The site on this YjgF-like protein poses a problem of mixed chemistry. It presents a strand whose backbone amides and carbonyls can take hydrogen-bond partners, and whose side chains range from small hydroxyls to aliphatic and aromatic groups, with a helix and loops nearby. A binder has to cover the nonpolar surface without leaving buried polar groups unpaired.

Target sequence: MFTRTARATARSSLVAGHLRTPIAPPIRTAREATLSSLEALSQAIKTAPSTSTIYLSGQIPADANGTLIQGSMADKTAAIINSTKIILEKAGSGLDQVVKVVVYLKDARAMPEFAKVYDPAFPHRPARSMVEVSALPAGVDVQVDFVAVGES

Starting design, a 92-residue minibinder: DDDDEEKIVKLLVEFLKEFFGEDEDKEEILNEFKSLLKKAKSPEEAISAFQEFFIKYAKNYDDDDEFVFESEDGNELYVLPYGQLVIILKNS

The predicted pose of the binder on its target:
Amino acid sequence: MFTRTARATARSSLVAGHLRTPIAPPIRTAREATLSSLEALSQAIKTAPSTSTIYLSGQIPADANGTLIQGSMADKTAAIINSTKIILEKAGSGLDQVVKVVVYLKDARAMPEFAKVYDPAFPHRPARSMVEVSALPAGVDVQVDFVAVGES
Amino acid sequence: DDDDEEKIVKLLVEFLKEFFGEDEDKEEILNEFKSLLKKAKSPEEAISAFQEFFIKYAKNYDDDDEFVFESEDGNELYVLPYGQLVIILKNS
């Protein structure tokens, strides 16, 4: 089943659309409806005996407006943890439900500074790997992938 | 996480089928995505591939648009602002 809560935009790069290929119509508003729906769904699932596995796309250091954080690795790590906490709580989960973490660093020597902020936030110590990479989205120097569990 | 990659791939392909709807190039677009996903070896690689792919074909997509999709299996995809994805796989 497909539920659309957001506006879809025209794909002008598809020249066949010159003959006005159908494009999903824009929905007037898309703001918090998706996040509210995710939270409401989690509340319903919590009354069931089953679980779910939650995958987040890679988390990069950005503030609430999507603006990249400039500053120390500690500042960037804190921003990632805060964003992830917010998303997981809306999904009916939490940082304490994270079960797997992959840390991508452009420079592995930054790992001690990352860990200084990360370790207190995850006292249950989920499985963690670190990978040094040559490039990351938007040119950031850190990204973290999280997997969590939840009530489904 | 044995079959999670396959479940995620299936969910993402089903979403794209609905997202492109009756677009004349739908099958070409879907085949390109499926070809990209043959290289993915993990859930994380599949998600990353989808993000890069979706940005390419949804350039006119407003950054604050959000989409919610639920598959027949009850799995969910949330497309959040700034390309963030949340995938919820139901365990039986």

All complexes described here are modelled, and the outcomes are predictions drawn from them rather than measurements. At the start, the binder's third strand pairs with target T53, Y55 and S57, while its first and third helices lie against target Y55. Each variant is made from the running best and compared with it.

## Variant 1

I47->W with N91->S gives a large predicted loss. Binder I47, in the third helix, originally rests against target Y55 and S57, and N91, just beyond the third strand, hydrogen-bonds to target T51. The variant cannot be placed reliably on the target, so crowding by tryptophan and the shorter reach of serine are only possible causes.

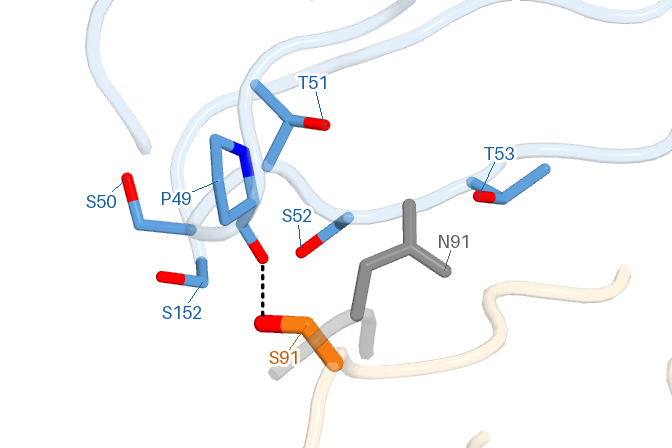
N91->S near target T51, S52 and T53, with the old side chain gray, the new one orange and target residues blue. The close-ups each come from a single predicted structure, whose polar contacts are dashed; only those that persist from model to model count as bonds in the text.

## Variant 2

F19->H and D65->E leave predicted affinity about the same. Binder F19, in the first helix, only grazes target R4 and A8, while loop residue D65 forms a salt bridge with target R7. The pose shifts and neither replacement holds a contact, suggesting that this bridge is dispensable. Neither mutation is kept.

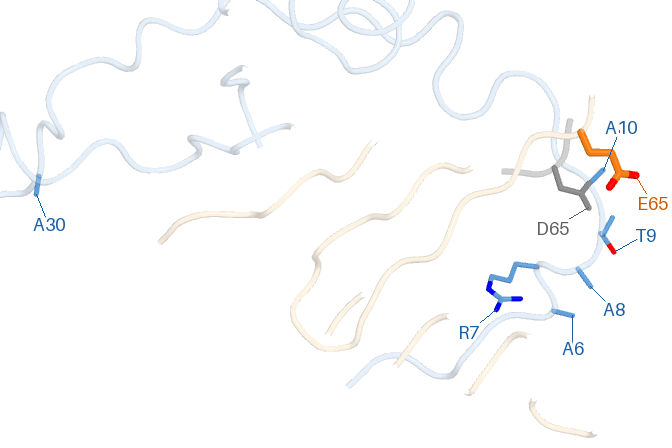
D65->E with target A6, R7 and A8.

## Variant 3

With D25->N and F67->P, the design comes out about level and is not adopted. Binder loop position 25 has no lasting contact in either form. Proline in the first strand gives up the packing of F67 against target A6 and R7, which apparently contributes little.

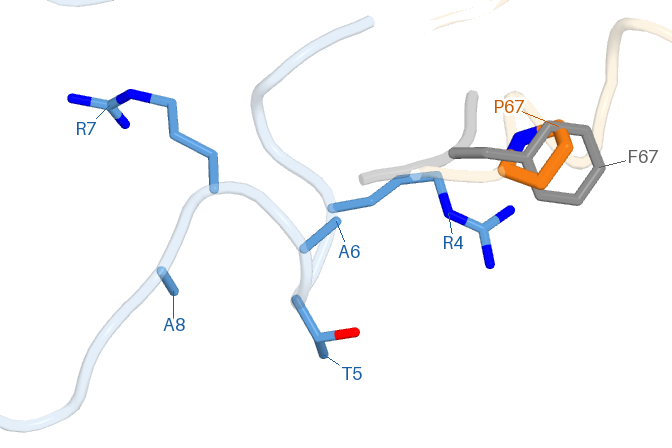
F67->P alongside target residues R4 to A8.

## Variant 4

G21->K with L85->I comes out ahead in the prediction and becomes the running best. Binder loop position 21 makes no persistent contact before or after. In the third strand, I85 retains leucine's backbone hydrogen bonds and packing with target S57. Beta-branched residues generally favor strands, which may help, but the pose also moves and the contacts do not single out either mutation.

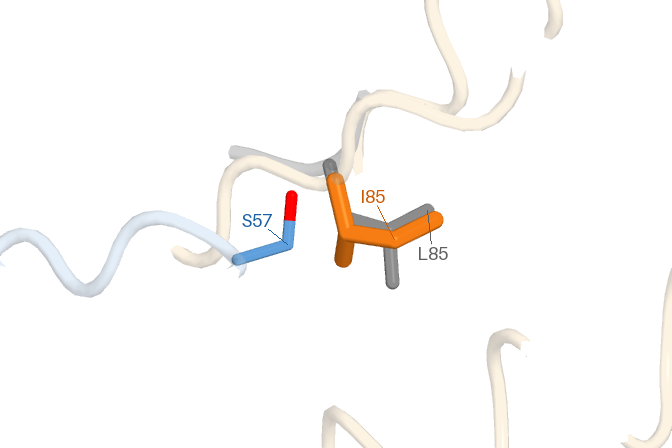
L85->I beside target S57, with the old binder superposed on the new pose.

## Variant 5

Predicted affinity decreases with D62->E and L80->G. Binder loop position 62 engages the target in neither form. L80, in the second strand, lies against target helix residue I87, and glycine removes that contact. Lost nonpolar packing is a plausible cause, although the shifted binder also loses contact with target D145 and S152 while gaining it with R20 and A91.

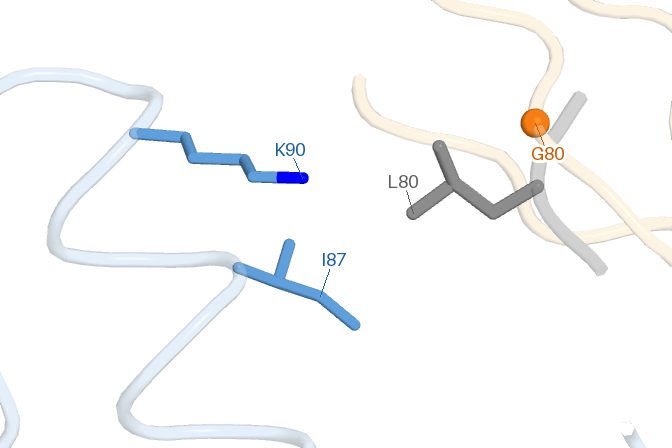
L80->G with target I87 and K90.

## Variant 6

The combination of P43->F and I87->V is far inferior by the score. Beforehand, binder P43 in the third helix sits against target Y55, and binder I87 pairs with that tyrosine's backbone. No dependable pose emerges afterward. Since valine could keep the backbone pairing, the bulky phenylalanine is a likelier culprit, though it is not tested alone.

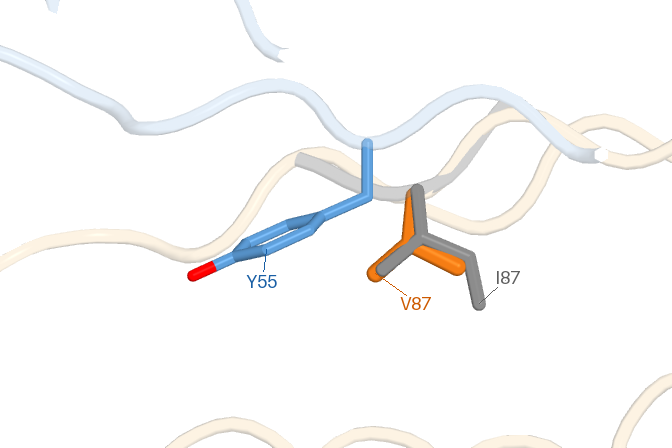
Binder I87->V beside target Y55.

## Variant 7

F19->W plus N91->I produces a predicted loss. Binder F19 touches target F2 in the running best, whereas W19 has no stable partner. Binder I91 still lies against target T51 but lacks asparagine's backbone hydrogen bond to it, which may loosen the end of the strand pairing.

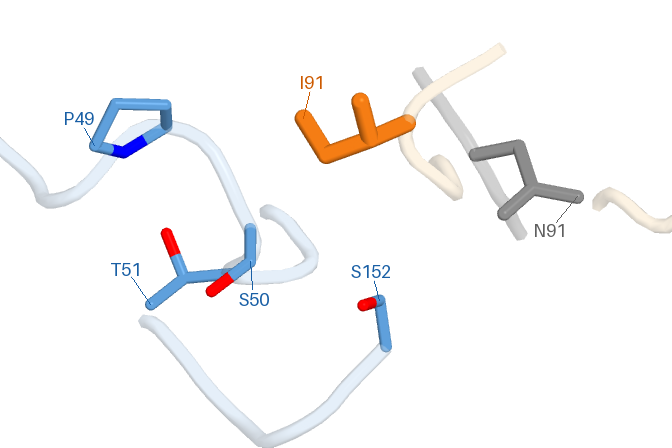
N91->I near target P49, S50, T51 and S152.

## Variant 8

D65->Q and I88->H come out behind in the prediction. Binder Q65 picks up a contact with target S12. In the third strand, H88 keeps isoleucine's contact with target I54 and adds a hydrogen bond to S52, yet binder N91 loses its backbone bond to target T51 and binder E44 leaves target D145. A polar ring may suit this position poorly enough to displace its neighbors.

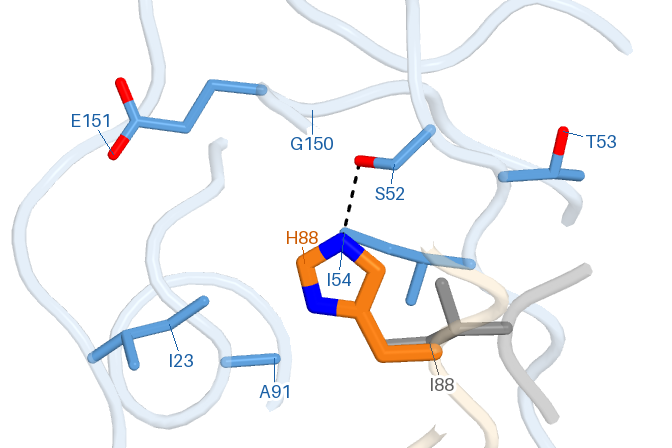
I88->H among target S52, T53, I54 and A91.

## Variant 9

Y82->M with K90->L makes little difference to the prediction, and the running best stands. Binder loop residue Y82 covers target N65 and G66, while methionine reaches only G66. Binder K90, ending the third strand, rests on target S152, which leucine merely brushes. Both positions appear to tolerate lighter contact.

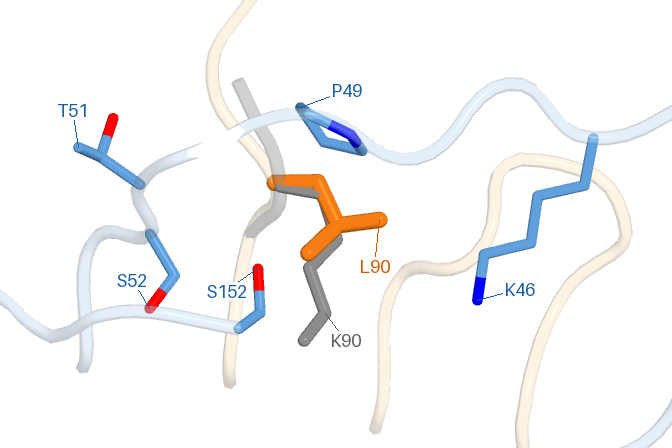
Binder K90->L near target T51, S52 and S152, with the old binder overlaid on the new pose.

## Variant 10

Predicted affinity is essentially unchanged by F19->D and S71->G, and neither is retained. Binder position 19 exchanges packing against target F2 for a salt bridge with target R11, perhaps an even trade. Position 71, in the binder's first strand, has no regular contact either way.

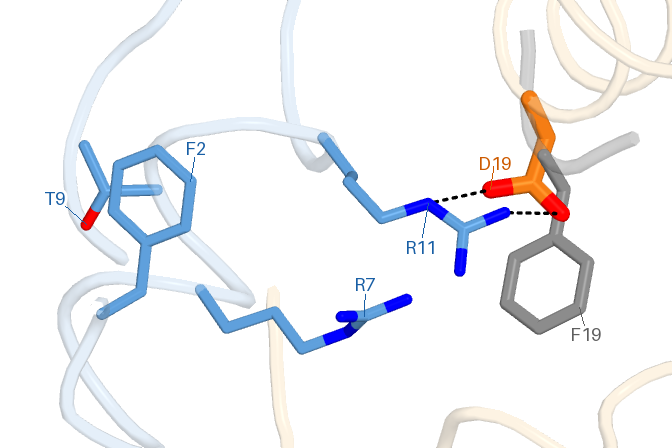
F19->D with target F2, R7, T9 and R11.

## Variant 11

A large predicted loss follows F69->N and I88->F. Binder F88 extends beyond target I54 to R20 and A91, while binder K90 loses target S152. Position 69, in the binder's first strand, has no consistent target contact in either form. The larger ring at 88 may disturb the pairing, or removing F69 may weaken the binder's own fold.

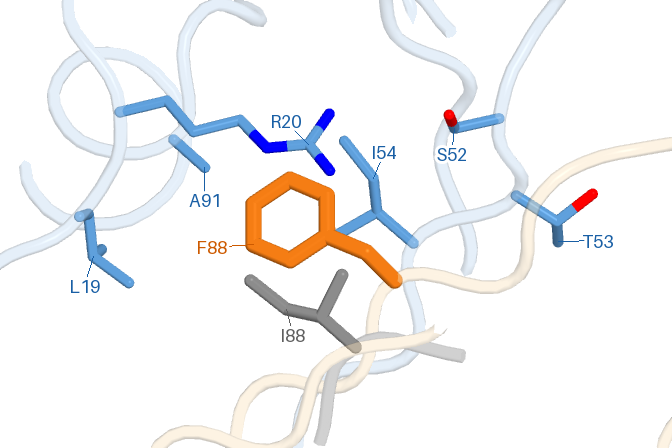
I88->F amid target R20, I54 and A91.

## Variant 12

E18->S with E66->R is inferior by the score. Neither binder position, in the first helix and a loop respectively, holds a target contact before or after. The binder becomes less negative and its pose changes, but the contacts leave the result unexplained.

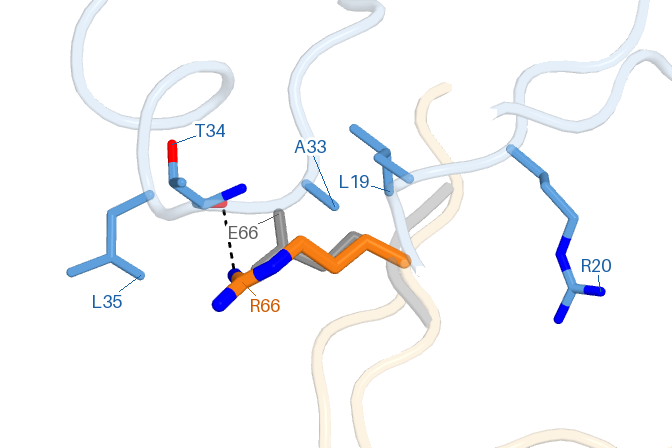
E66->R with target L19, R20 and A33 to L35, with the old binder superposed on the new pose.

## Variant 13

I85->F and V86->A finish roughly even with the running best and are not kept. Binder F85 preserves the backbone bonds and packing with target S57, while A86 gives up most of valine's contact with target L56. The shifted binder also loses its interactions with target Q59 and D145 but gains A91. Intact backbone pairing may account for the tolerance.

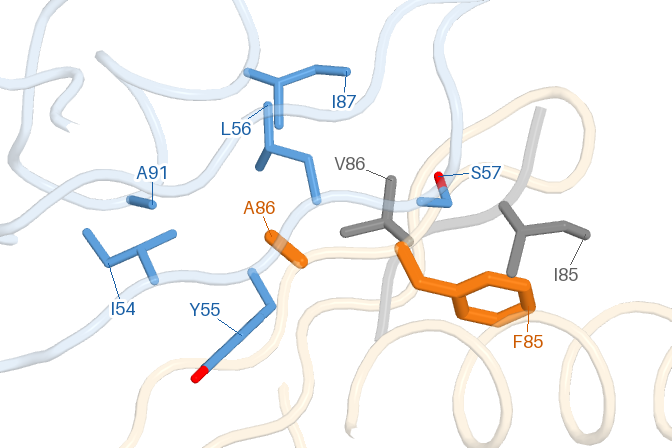
I85->F and V86->A along target Y55, L56 and S57.

## Variant 14

K90->L, now with S92->D, brings neither a clear predicted gain nor a loss, so the running best is unchanged. Leucine again only skims target T51, S52 and S152, and the binder's terminal residue stays unengaged. This supports the inference that binder position 90 does not require lysine.

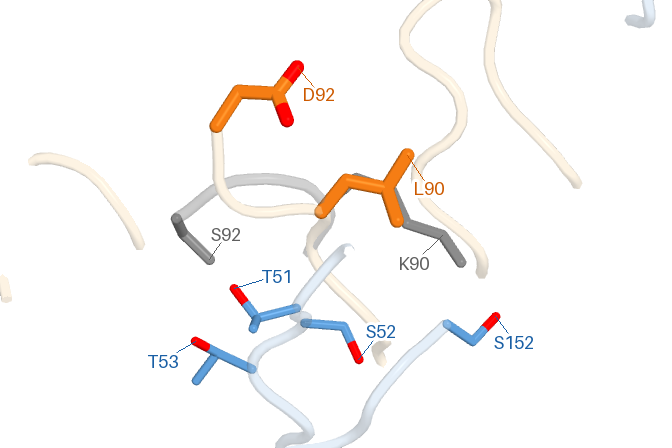
Binder K90->L and S92->D near target T51, S52, T53 and S152.

## Variant 15

With I47->L and L80->F, predicted affinity decreases sharply. Both keep their former partners, with binder L47 adding target L56 and binder F80 adding target K90. However, binder I85 and V86 no longer pack against target S57 and L56. The altered shapes may push the third strand out of position, though their effects cannot be separated.

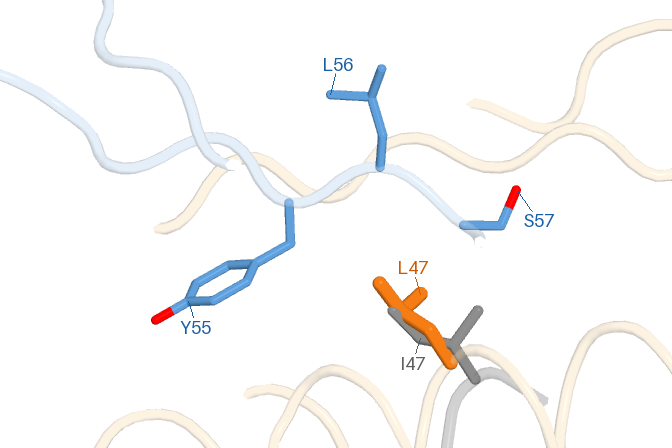
I47->L beside target Y55, L56 and S57.

## Variant 16

S71->R with E76->K is superior by the score, and both are kept. Neither binder position, in the first and second strands, contacts the target steadily before or after. In the adjusted pose, binder Y78 meets target K90 and binder I88 reaches target A91. The benefit may be indirect, with the charge changes favoring closer packing against the target helix.

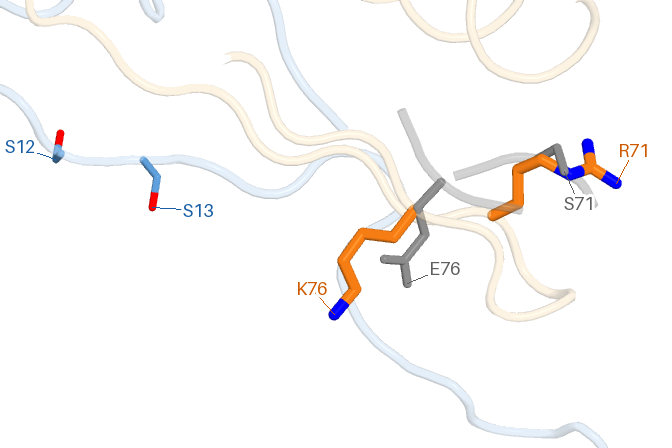
S71->R and E76->K with target S12 and S13.

## The final design and what the target favors

The best design overall is variant 16, which carries G21->K, S71->R, E76->K and L85->I. It comes out ahead of the start in the prediction, with a confidently modelled interface.

Final sequence: DDDDEEKIVKLLVEFLKEFFKEDEDKEEILNEFKSLLKKAKSPEEAISAFQEFFIKYAKNYDDDDEFVFEREDGNKLYVLPYGQIVIILKNS

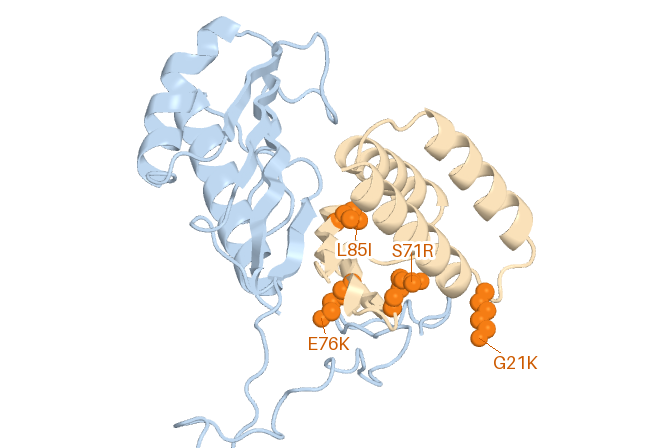
The whole final complex, with the target pale blue, the binder pale orange and side chains that differ from the start as orange spheres.

The predictions favor a binder that extends the target's sheet, with the backbones of binder I85, I87, L89 and N91 paired to target S57, Y55, T53 and T51. Binder D4 hydrogen-bonds to target Y55, which is surrounded by the binder's nonpolar I8, P43, I47 and L89. Aliphatic side chains at binder positions 80 and 88 cover target I87, I54 and A91, while the amides Q84 and N91 supply hydrogen bonds at either end of the pairing. Target K90 receives aromatic packing from binder Y78 and a salt bridge from binder E66.

Binder positions 82, 85, 86 and 90 tolerate the substitutions tried, and contacts with the target's N-terminal loop appear exchangeable. Because mutations come in pairs, the cautions are inferences. The predictions disfavor aromatic rings at binder positions 43, 47, 80 and 88, even leucine at 47, glycine at 80, and serine or isoleucine at 91. They favor preserving the paired strand and its close packing over adding contacts at its expense.